The starting design is an 82-residue minibinder that lays its fourth helix against loops and strands of its target, a DUF1566 domain-containing protein from an unclassified Hahella. Every structure and binding effect described here is computed, not measured.

Target sequence: MLFNVNKLLFLLAFSLASGAVAAQEACSSEVTPTSQFVLKGAEAYDTKTGLIWSRCSMGLTWREGSGCVGKVKISTLEGARHFAQLQGHGWRIPTIEELYSLVRKGCSEPAINAEVFPDVQDLGEGSPYWSETQVEEVPILYYFVDFMTGDIDGHTARFPLALRLVREKDTLEN

Starting binder: MKDYEIDIDKLKEIIKKLGIDNAEDLLEFIENYPKPTNKSEKKKAKEEADKVLSKFYEKYNSRESMLIYKLLKDLLHEKIFI

This is the structural model for those sequences.
């Protein structure tokens, strides 16, 4: 069962006794709205963070007019690193903070802007995506985001997860 | 540093340092678990693993013990499916 990302929600519920209005965040299209992104083919430029995201998860290929086609692939972290290396051009595995910035807080199934990232789907037990960030207390674990729930959790690097690549804007892109 | 090829003695040291008494028993169970060879055996193994892990989970609620639980859960899953 998922570890205690739910403890944050539980602590917010405890705040009801102290704060009176620690209401659960409602799902809103105002969180990570489509207008925050500049879409260009297979890429989404996030104007809030300055990051460029691949709109296609690993295993999918961009086809003009059809979007991302194929099957989402899951891989170990080592396989994800190899995939990122093969793409080149500054494409990399995101940090947990970068990956979490895509989450639509209060939304689920999916907890992400599906107009920008329509390829996120239930892969059997959620939609977990790799980050490169280790869990400090137990560094054998790496953080991931489950885009069905918006939750952060950790897995060992041999566990197979999905991947969404990120890059910084090229210095030659004016 | 290889994420799956862990020094078991070092993991036991971490578990003892965190005060998670029955985690060593669960680690021994994982180490000795026979790898299933077909879809039916994998399904049964997953059901057994879920039962064993839920008993472990019910005993611990600190952040550190839950991180070790997650690690052990992943190691057992890897044994069964990878």
């Amino acid at each position: 069962m998922l570890f205690n990302v739910n403890k944050l929600l539980f602590l917010l519920a405890f705040s009801l006794a102290s704060g009176a209005v620690a209401a659960q965040e409602a799902c809103s299209s105002e969180v990570t709205p489509t207008s925050q992104f500049v879409l260009k083919g297979a890429e989404a430029y996030d104007t809030k963070t300055g990051l460029i995201w691949s709109r296609c998860s690993m295993g999918l290929t961009w086809r003009e007019g059809s979007g991302c086609v194929g099957k989402v692939k899951i891989s170990t972290l080592e396989g994800a690193r190899h995939f990122a290396q093969l793409q080149g051009h500054g494409w990399r595995i995101p940090t947990i903070e970068e990956l979490y910035s895509l989450v639509r807080k209060g939304c689920s199934e999916p907890a992400i802007n599906a107009e920008v990232f329509p390829d996120v789907q239930d892969l059997g037990e959620g939609s977990p995506y790799w980050s490169e960030t280790q869990v400090e207390e137990v560094p054998i674990l790496y953080y991931f985001v489950d885009f069905m729930t918006g939750d952060i959790d950790g897995h060992t690097a041999r566990f197979p997860l999905a991947l969404r690549l990120v890059r910084e804007k090229d210095t030659l892109e004016n | 540093m290889k994420d799956y090829e862990i020094d078991i003695d070092k993991l036991k040291e971490i578990i003892k340092k965190l005060g998670i008494d029955n985690a060593e028993d669960l680690l021994e169970f994982i180490e000795n678990y026979p790898k299933p060879t077909n879809k039916s055996e994998k399904k049964k193994a997953k059901e057994e693993a879920d039962k064993v892990l839920s008993k472990f989970y019910e005993k611990y609620n600190s952040r550190e013990s839950m991180l070790i639980y997650k690690l052990l859960k992943d190691l057992l899953h890897e044994k069964i499916f990878i």

Along that helix, binder L67, I68 and L71 cover a hydrophobic patch formed by target V135, V138, I140 and L141. Binder R63 and K70 form salt bridges with target E137 and D153, respectively, and binder D74 hydrogen-bonds to target H155 and T156. Each variant is made from the parent, meaning the best design so far, and mutations always belong to the binder.

## Variant 1

What does N to T at position 61, in a loop, do?

Prediction: It is computed to be unfavorable. Binder N61 has no stable contact with the target, yet the variant cannot be placed with confidence. The contacts do not explain this, and the parent stays.

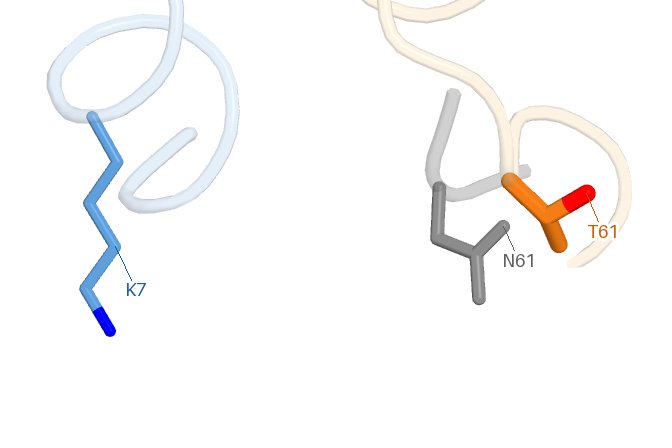
N to T at position 61, with the old side chain gray, the new one orange and target K7 blue. Each close-up shows one of several predicted models, with close polar atoms joined by dashes; the text follows the consensus of the predictions, so the two can differ.

## Variant 2

What about D to M at position 3, L to I at position 71 and H to N at position 77?

Prediction: Together they are predicted to impair binding severely. In the parent, L71 sits on the hydrophobic patch, H77 rests against target F159, and D3 has no lasting contact. Disturbed packing is plausible, but no reliable pose emerges and no single mutation can be blamed.

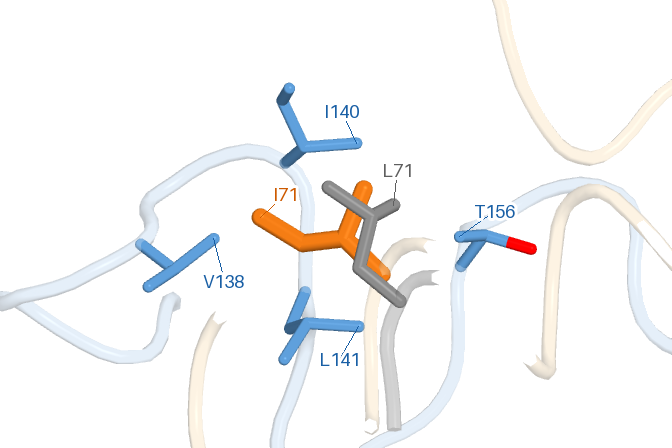
L to I at position 71, overlaid on the parent's pose, with target V138, I140, L141 and T156.

## Variant 3

How do Y to A at position 4, Y to F at position 57 and L to T at position 67 fare?

Prediction: This is a far poorer predicted binder. The parent's Y4 touches target R158, its Y57 target F3, and its L67 target V135, E137 and V138. Smaller side chains at 4 and 67 may sacrifice packing, though the new placement is too uncertain to tell.

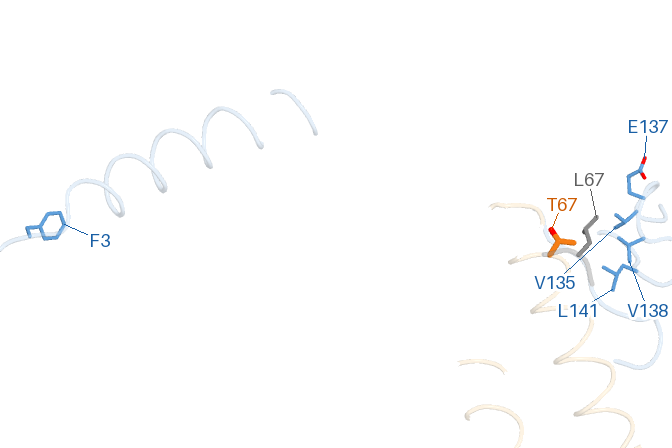
L to T at position 67, with target V135, E137, V138 and L141.

## Variant 4

What follows from Y to Q at position 57 alone?

Prediction: It is predicted to diminish binding. Binder Y57, in the third helix, leans on target F3, and with glutamine there is no dependable pose. That aromatic contact may help hold the starting arrangement.

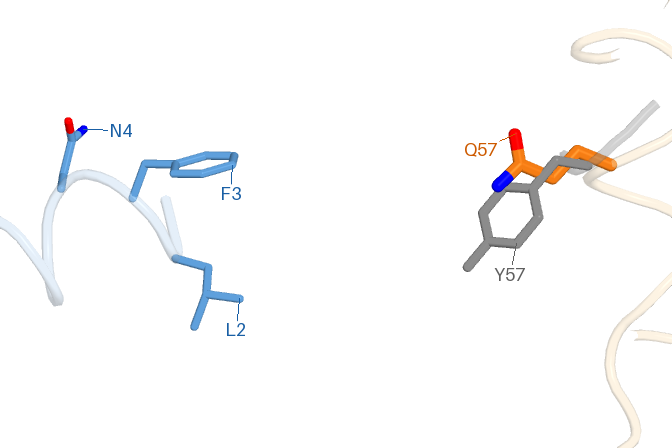
Y to Q at position 57, with target L2, F3 and N4.

## Variant 5

What happens with D to E at position 3, L to F at position 67 and K to L at position 70?

Prediction: The set is computed to be highly unfavorable, and its placement is unresolved. Leucine cannot keep binder K70's salt bridge to target D153, and phenylalanine may crowd the patch where binder L67 fits.

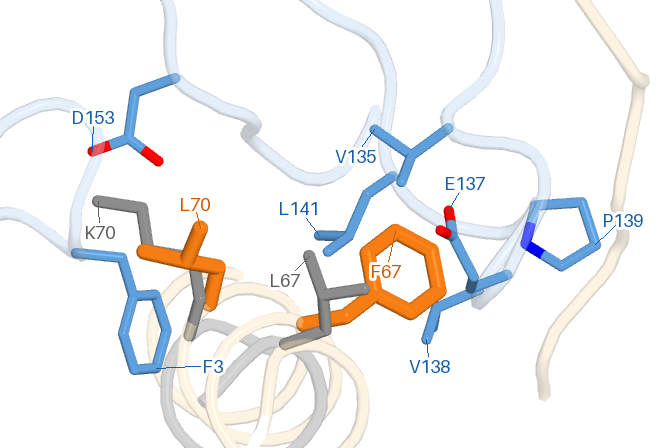
L to F at position 67 and K to L at position 70, overlaid on the parent's pose, with target V135, V138 and D153.

## Variant 6

How does L to V at position 71 compare with the parent?

Prediction: It is predicted to boost binding greatly. Leucine contacts target V138, I140 and L141, while valine trades V138 for T156 as the binder shifts. Binder E5, I6 and I14 now reach target R158, T156 and I140, respectively, although binder D74 leaves target F159 and binder E78 loses its hydrogen bond to target T156.

The shorter side chain probably lets the binder settle so that its N-terminal loop and first helix engage more fully. This variant becomes the parent.

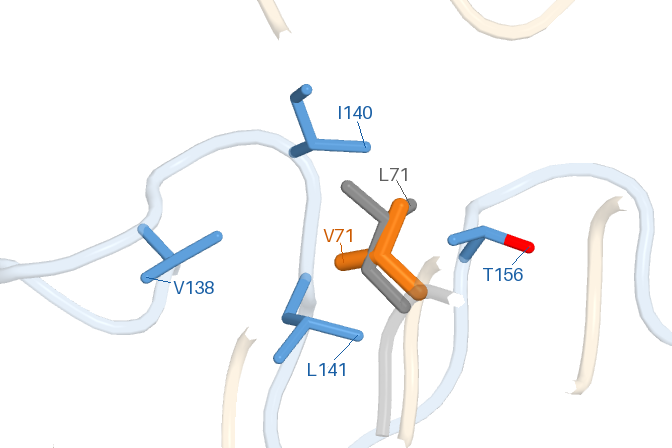
L to V at position 71, with target V138, I140, L141 and T156.

## Variant 7

What comes of Y to K at position 4, R to I at position 63 and I to L at position 68?

Prediction: They are predicted to diminish binding sharply. In the parent, Y4 now meets target E78 and I68 touches target V138. Isoleucine cannot reproduce binder R63's salt bridge to target E137 or hydrogen bond to target Y143. That is a likely cost, though no trustworthy pose confirms it.

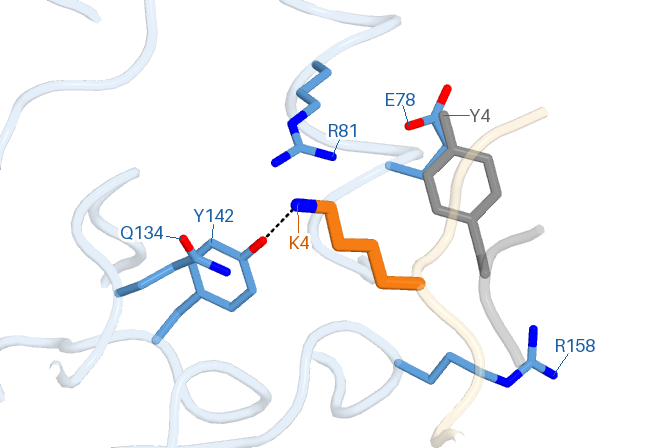
Y to K at position 4, with target E78, R81 and R158.

## Variant 8

And E to S at position 5, D to N at position 74 and E to R at position 78?

Prediction: The result is a much poorer predicted binder, with no clear placement. Serine cannot make binder E5's salt bridge to target R158, and asparagine may alter binder D74's hydrogen bonds. Binder E78 only grazes target R158, but an arginine there could repel it.

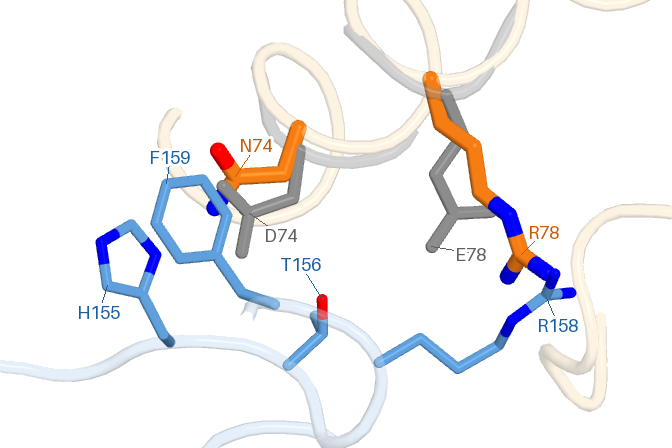
D to N at position 74 and E to R at position 78, overlaid on the parent's pose, with target H155, T156 and R158.

## Variant 9

What is the effect of E to Y at position 5, I to V at position 6 and Y to E at position 57?

Prediction: They are predicted to impair binding. Binder V6 still touches target I140 and T156, and position 57 has no stable contact before or after. Binder Y5 lies against target R158 without the former salt bridge, making that loss the leading suspect.

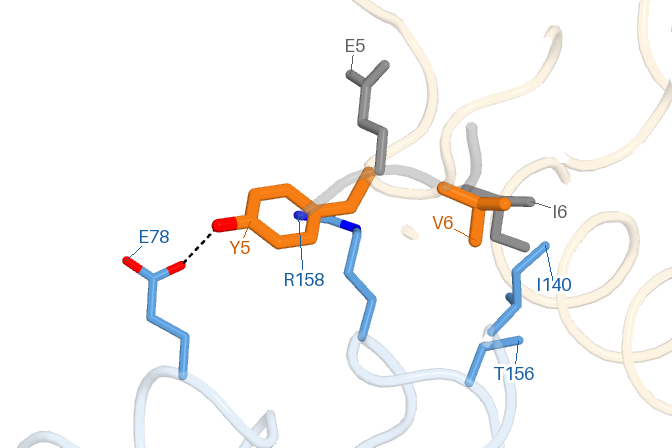
I to V at position 6 and E to Y at position 5, with target I140, T156 and R158.

## Variant 10

What does D to Q at position 74 do by itself?

Prediction: It is computed to be strongly unfavorable. Aspartate hydrogen-bonds to target H155 and T156, including the T156 backbone, whereas glutamine merely rests on T156. Binder I14 gains contact with target P139, but binder E5 loses its salt bridge and binder K70 its packing on target D153. A short carboxylate appears to suit this site.

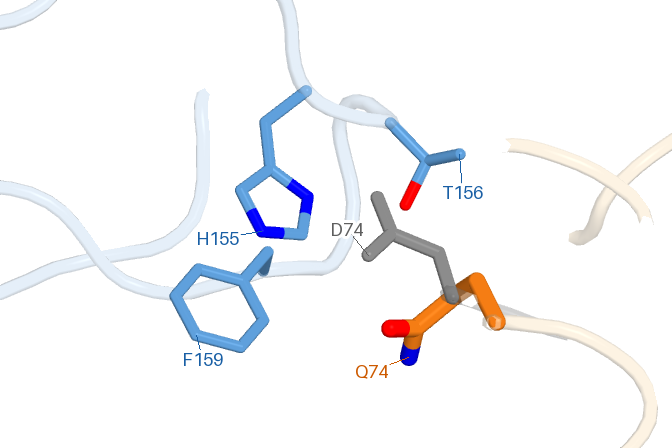
D to Q at position 74, with target H155, T156 and F159.

## Variant 11

How about Y to F at position 4, L to A at position 67 and K to H at position 70?

Prediction: This combination is predicted to impair binding heavily. No convincing pose forms, so the causes are conjecture. Position 4 loses its hydroxyl, alanine would cover less of the hydrophobic patch, and mostly neutral histidine is a weak substitute for lysine opposite target D153.

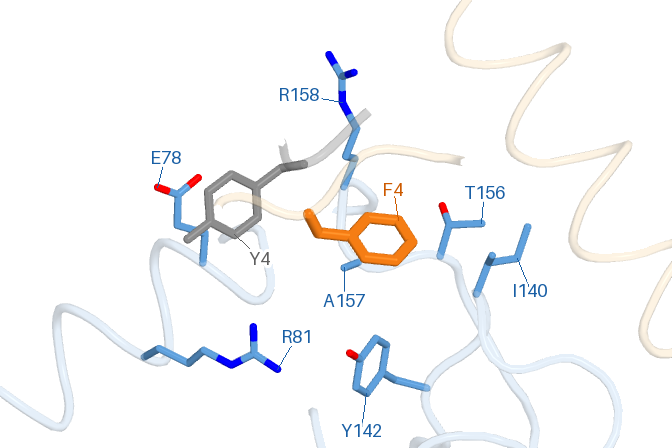
Y to F at position 4, with target E78, R81 and A157.

## Variant 12

Where do M to I at position 66, K to R at position 70 and V to Q at position 71 lead?

Prediction: They give a far poorer predicted binder, whose position on the target is uncertain. Binder M66 has no lasting contact to lose. Polar glutamine may sit badly where binder V71 meets target I140 and L141, and arginine keeps the charge facing target D153 but changes its geometry.

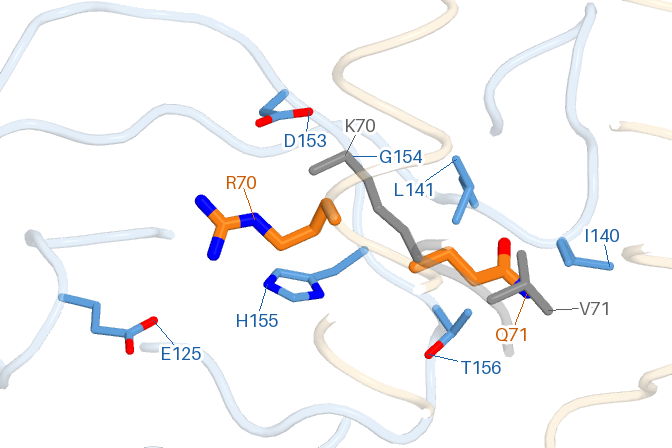
K to R at position 70 and V to Q at position 71, with target I140, L141, D153 and T156.

## Variant 13

What happens with Y to I at position 57?

Prediction: Computed binding is essentially unchanged, and the parent stays. Neither side chain holds a target contact. Binder Y57 no longer leans on target F3 in this pose, which may explain why its ring is now dispensable.

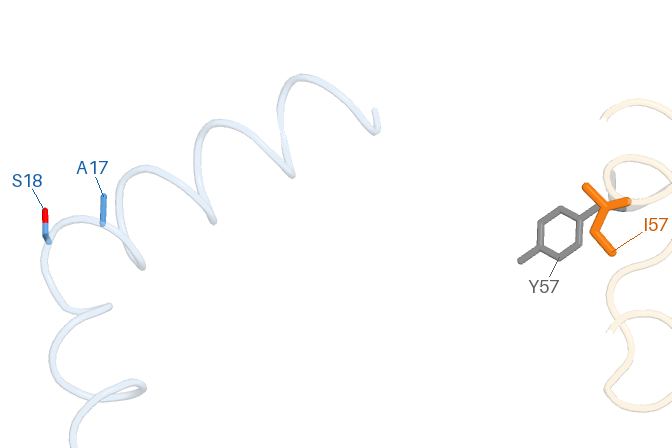
Y to I at position 57, with target A17 and S18.

## Variant 14

How do Y to R at position 4, L to H at position 67 and I to Y at position 82 fare?

Prediction: They are computed to be very unfavorable. Where binder Y4 touches target E78, arginine brings a positive charge near target R81. Binder H67 stays on the hydrophobic patch but loses target E137, and position 82 only brushes target R158 either way. Binder E5, R63 and K70 also lose contacts. Repulsion and a polar ring on the patch may both contribute.

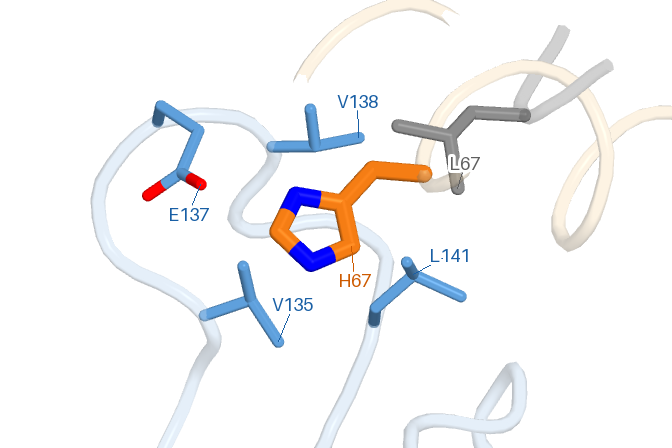
L to H at position 67, with target V135, E137, V138 and L141.

## Variant 15

What about E to K at position 28, K to F at position 46 and H to W at position 77?

Prediction: Together they are predicted to improve binding. The parent's H77 has no stable contact in this pose, while the larger tryptophan ring reaches target F159 and P160. Positions 28 and 46, in the second and third helices, stay out of steady contact, so W77 is a plausible contributor, though untested alone. All three mutations carry forward.

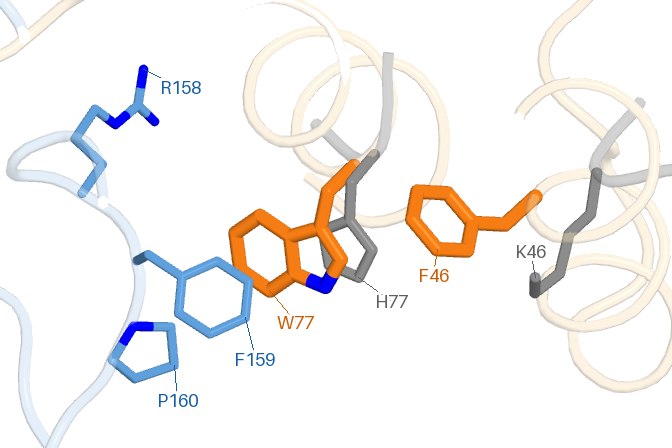
H to W at position 77 and K to F at position 46, with target R158, F159 and P160.

## Variant 16

What does L to Y at position 18, in the first helix, do?

Prediction: It is computed to be about neutral and is not kept. Leucine skims target V138, while tyrosine contacts target E137 and hydrogen-bonds to its backbone. Binder K10 and R63 gain packing as binder I6 and I68 lose some, so the changes may cancel.

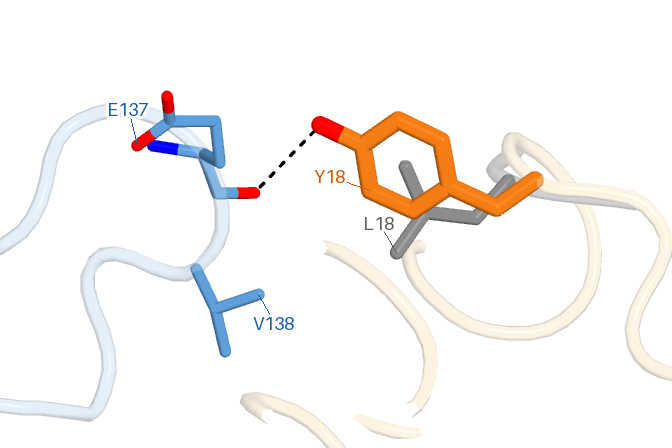
L to Y at position 18, with the parent overlaid on the new pose beside target E137 and V138.

## Variant 17

What follows from K to E at position 10?

Prediction: Predicted binding stays much the same, and the parent is retained. This first-helix lysine only skirts target P139 and I140, while glutamate rests against I140. Neither forms a salt bridge to the target, perhaps explaining why the charge reversal matters little.

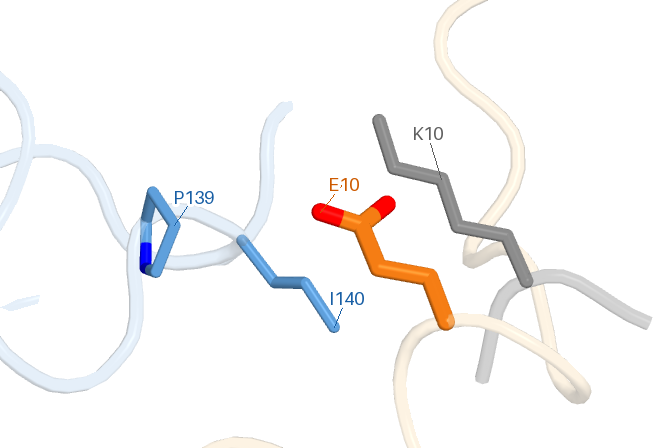
K to E at position 10, with target P139 and I140.

## What the target wants

The best design is variant 15, a far better predicted binder than the start. It carries E to K at position 28, K to F at position 46, L to V at position 71 and H to W at position 77.

Final binder: MKDYEIDIDKLKEIIKKLGIDNAEDLLKFIENYPKPTNKSEKKKAFEEADKVLSKFYEKYNSRESMLIYKVLKDLLWEKIFI

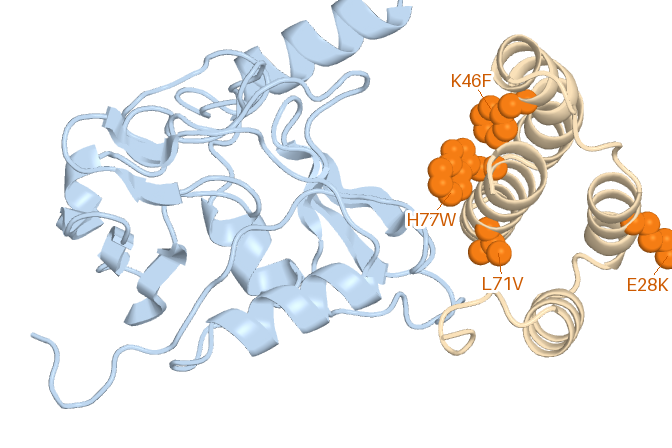
The final complex, with the target pale blue, the binder pale orange and side chains that differ from the start as orange spheres.

The predictions favor aliphatic side chains on the target's hydrophobic patch: binder L67 and I68, with valine preferred to leucine at 71 and support from I6, L11 and I14. Beside the patch, they favor aspartate at 74 for hydrogen bonds to target H155 and T156.

Evidence from combined mutations is less specific. It favors keeping binder R63 and K70 opposite target E137 and D153, acidic residues at binder positions 5 and 78 near target R158, tyrosine at 4 against target E78 and R81, and a large aromatic at 77 over target F159 and P160. The predictions argue against polar residues on the hydrophobic patch, much smaller or bulkier ones at 67, broken salt bridges, and positive charges beside target R81 or R158.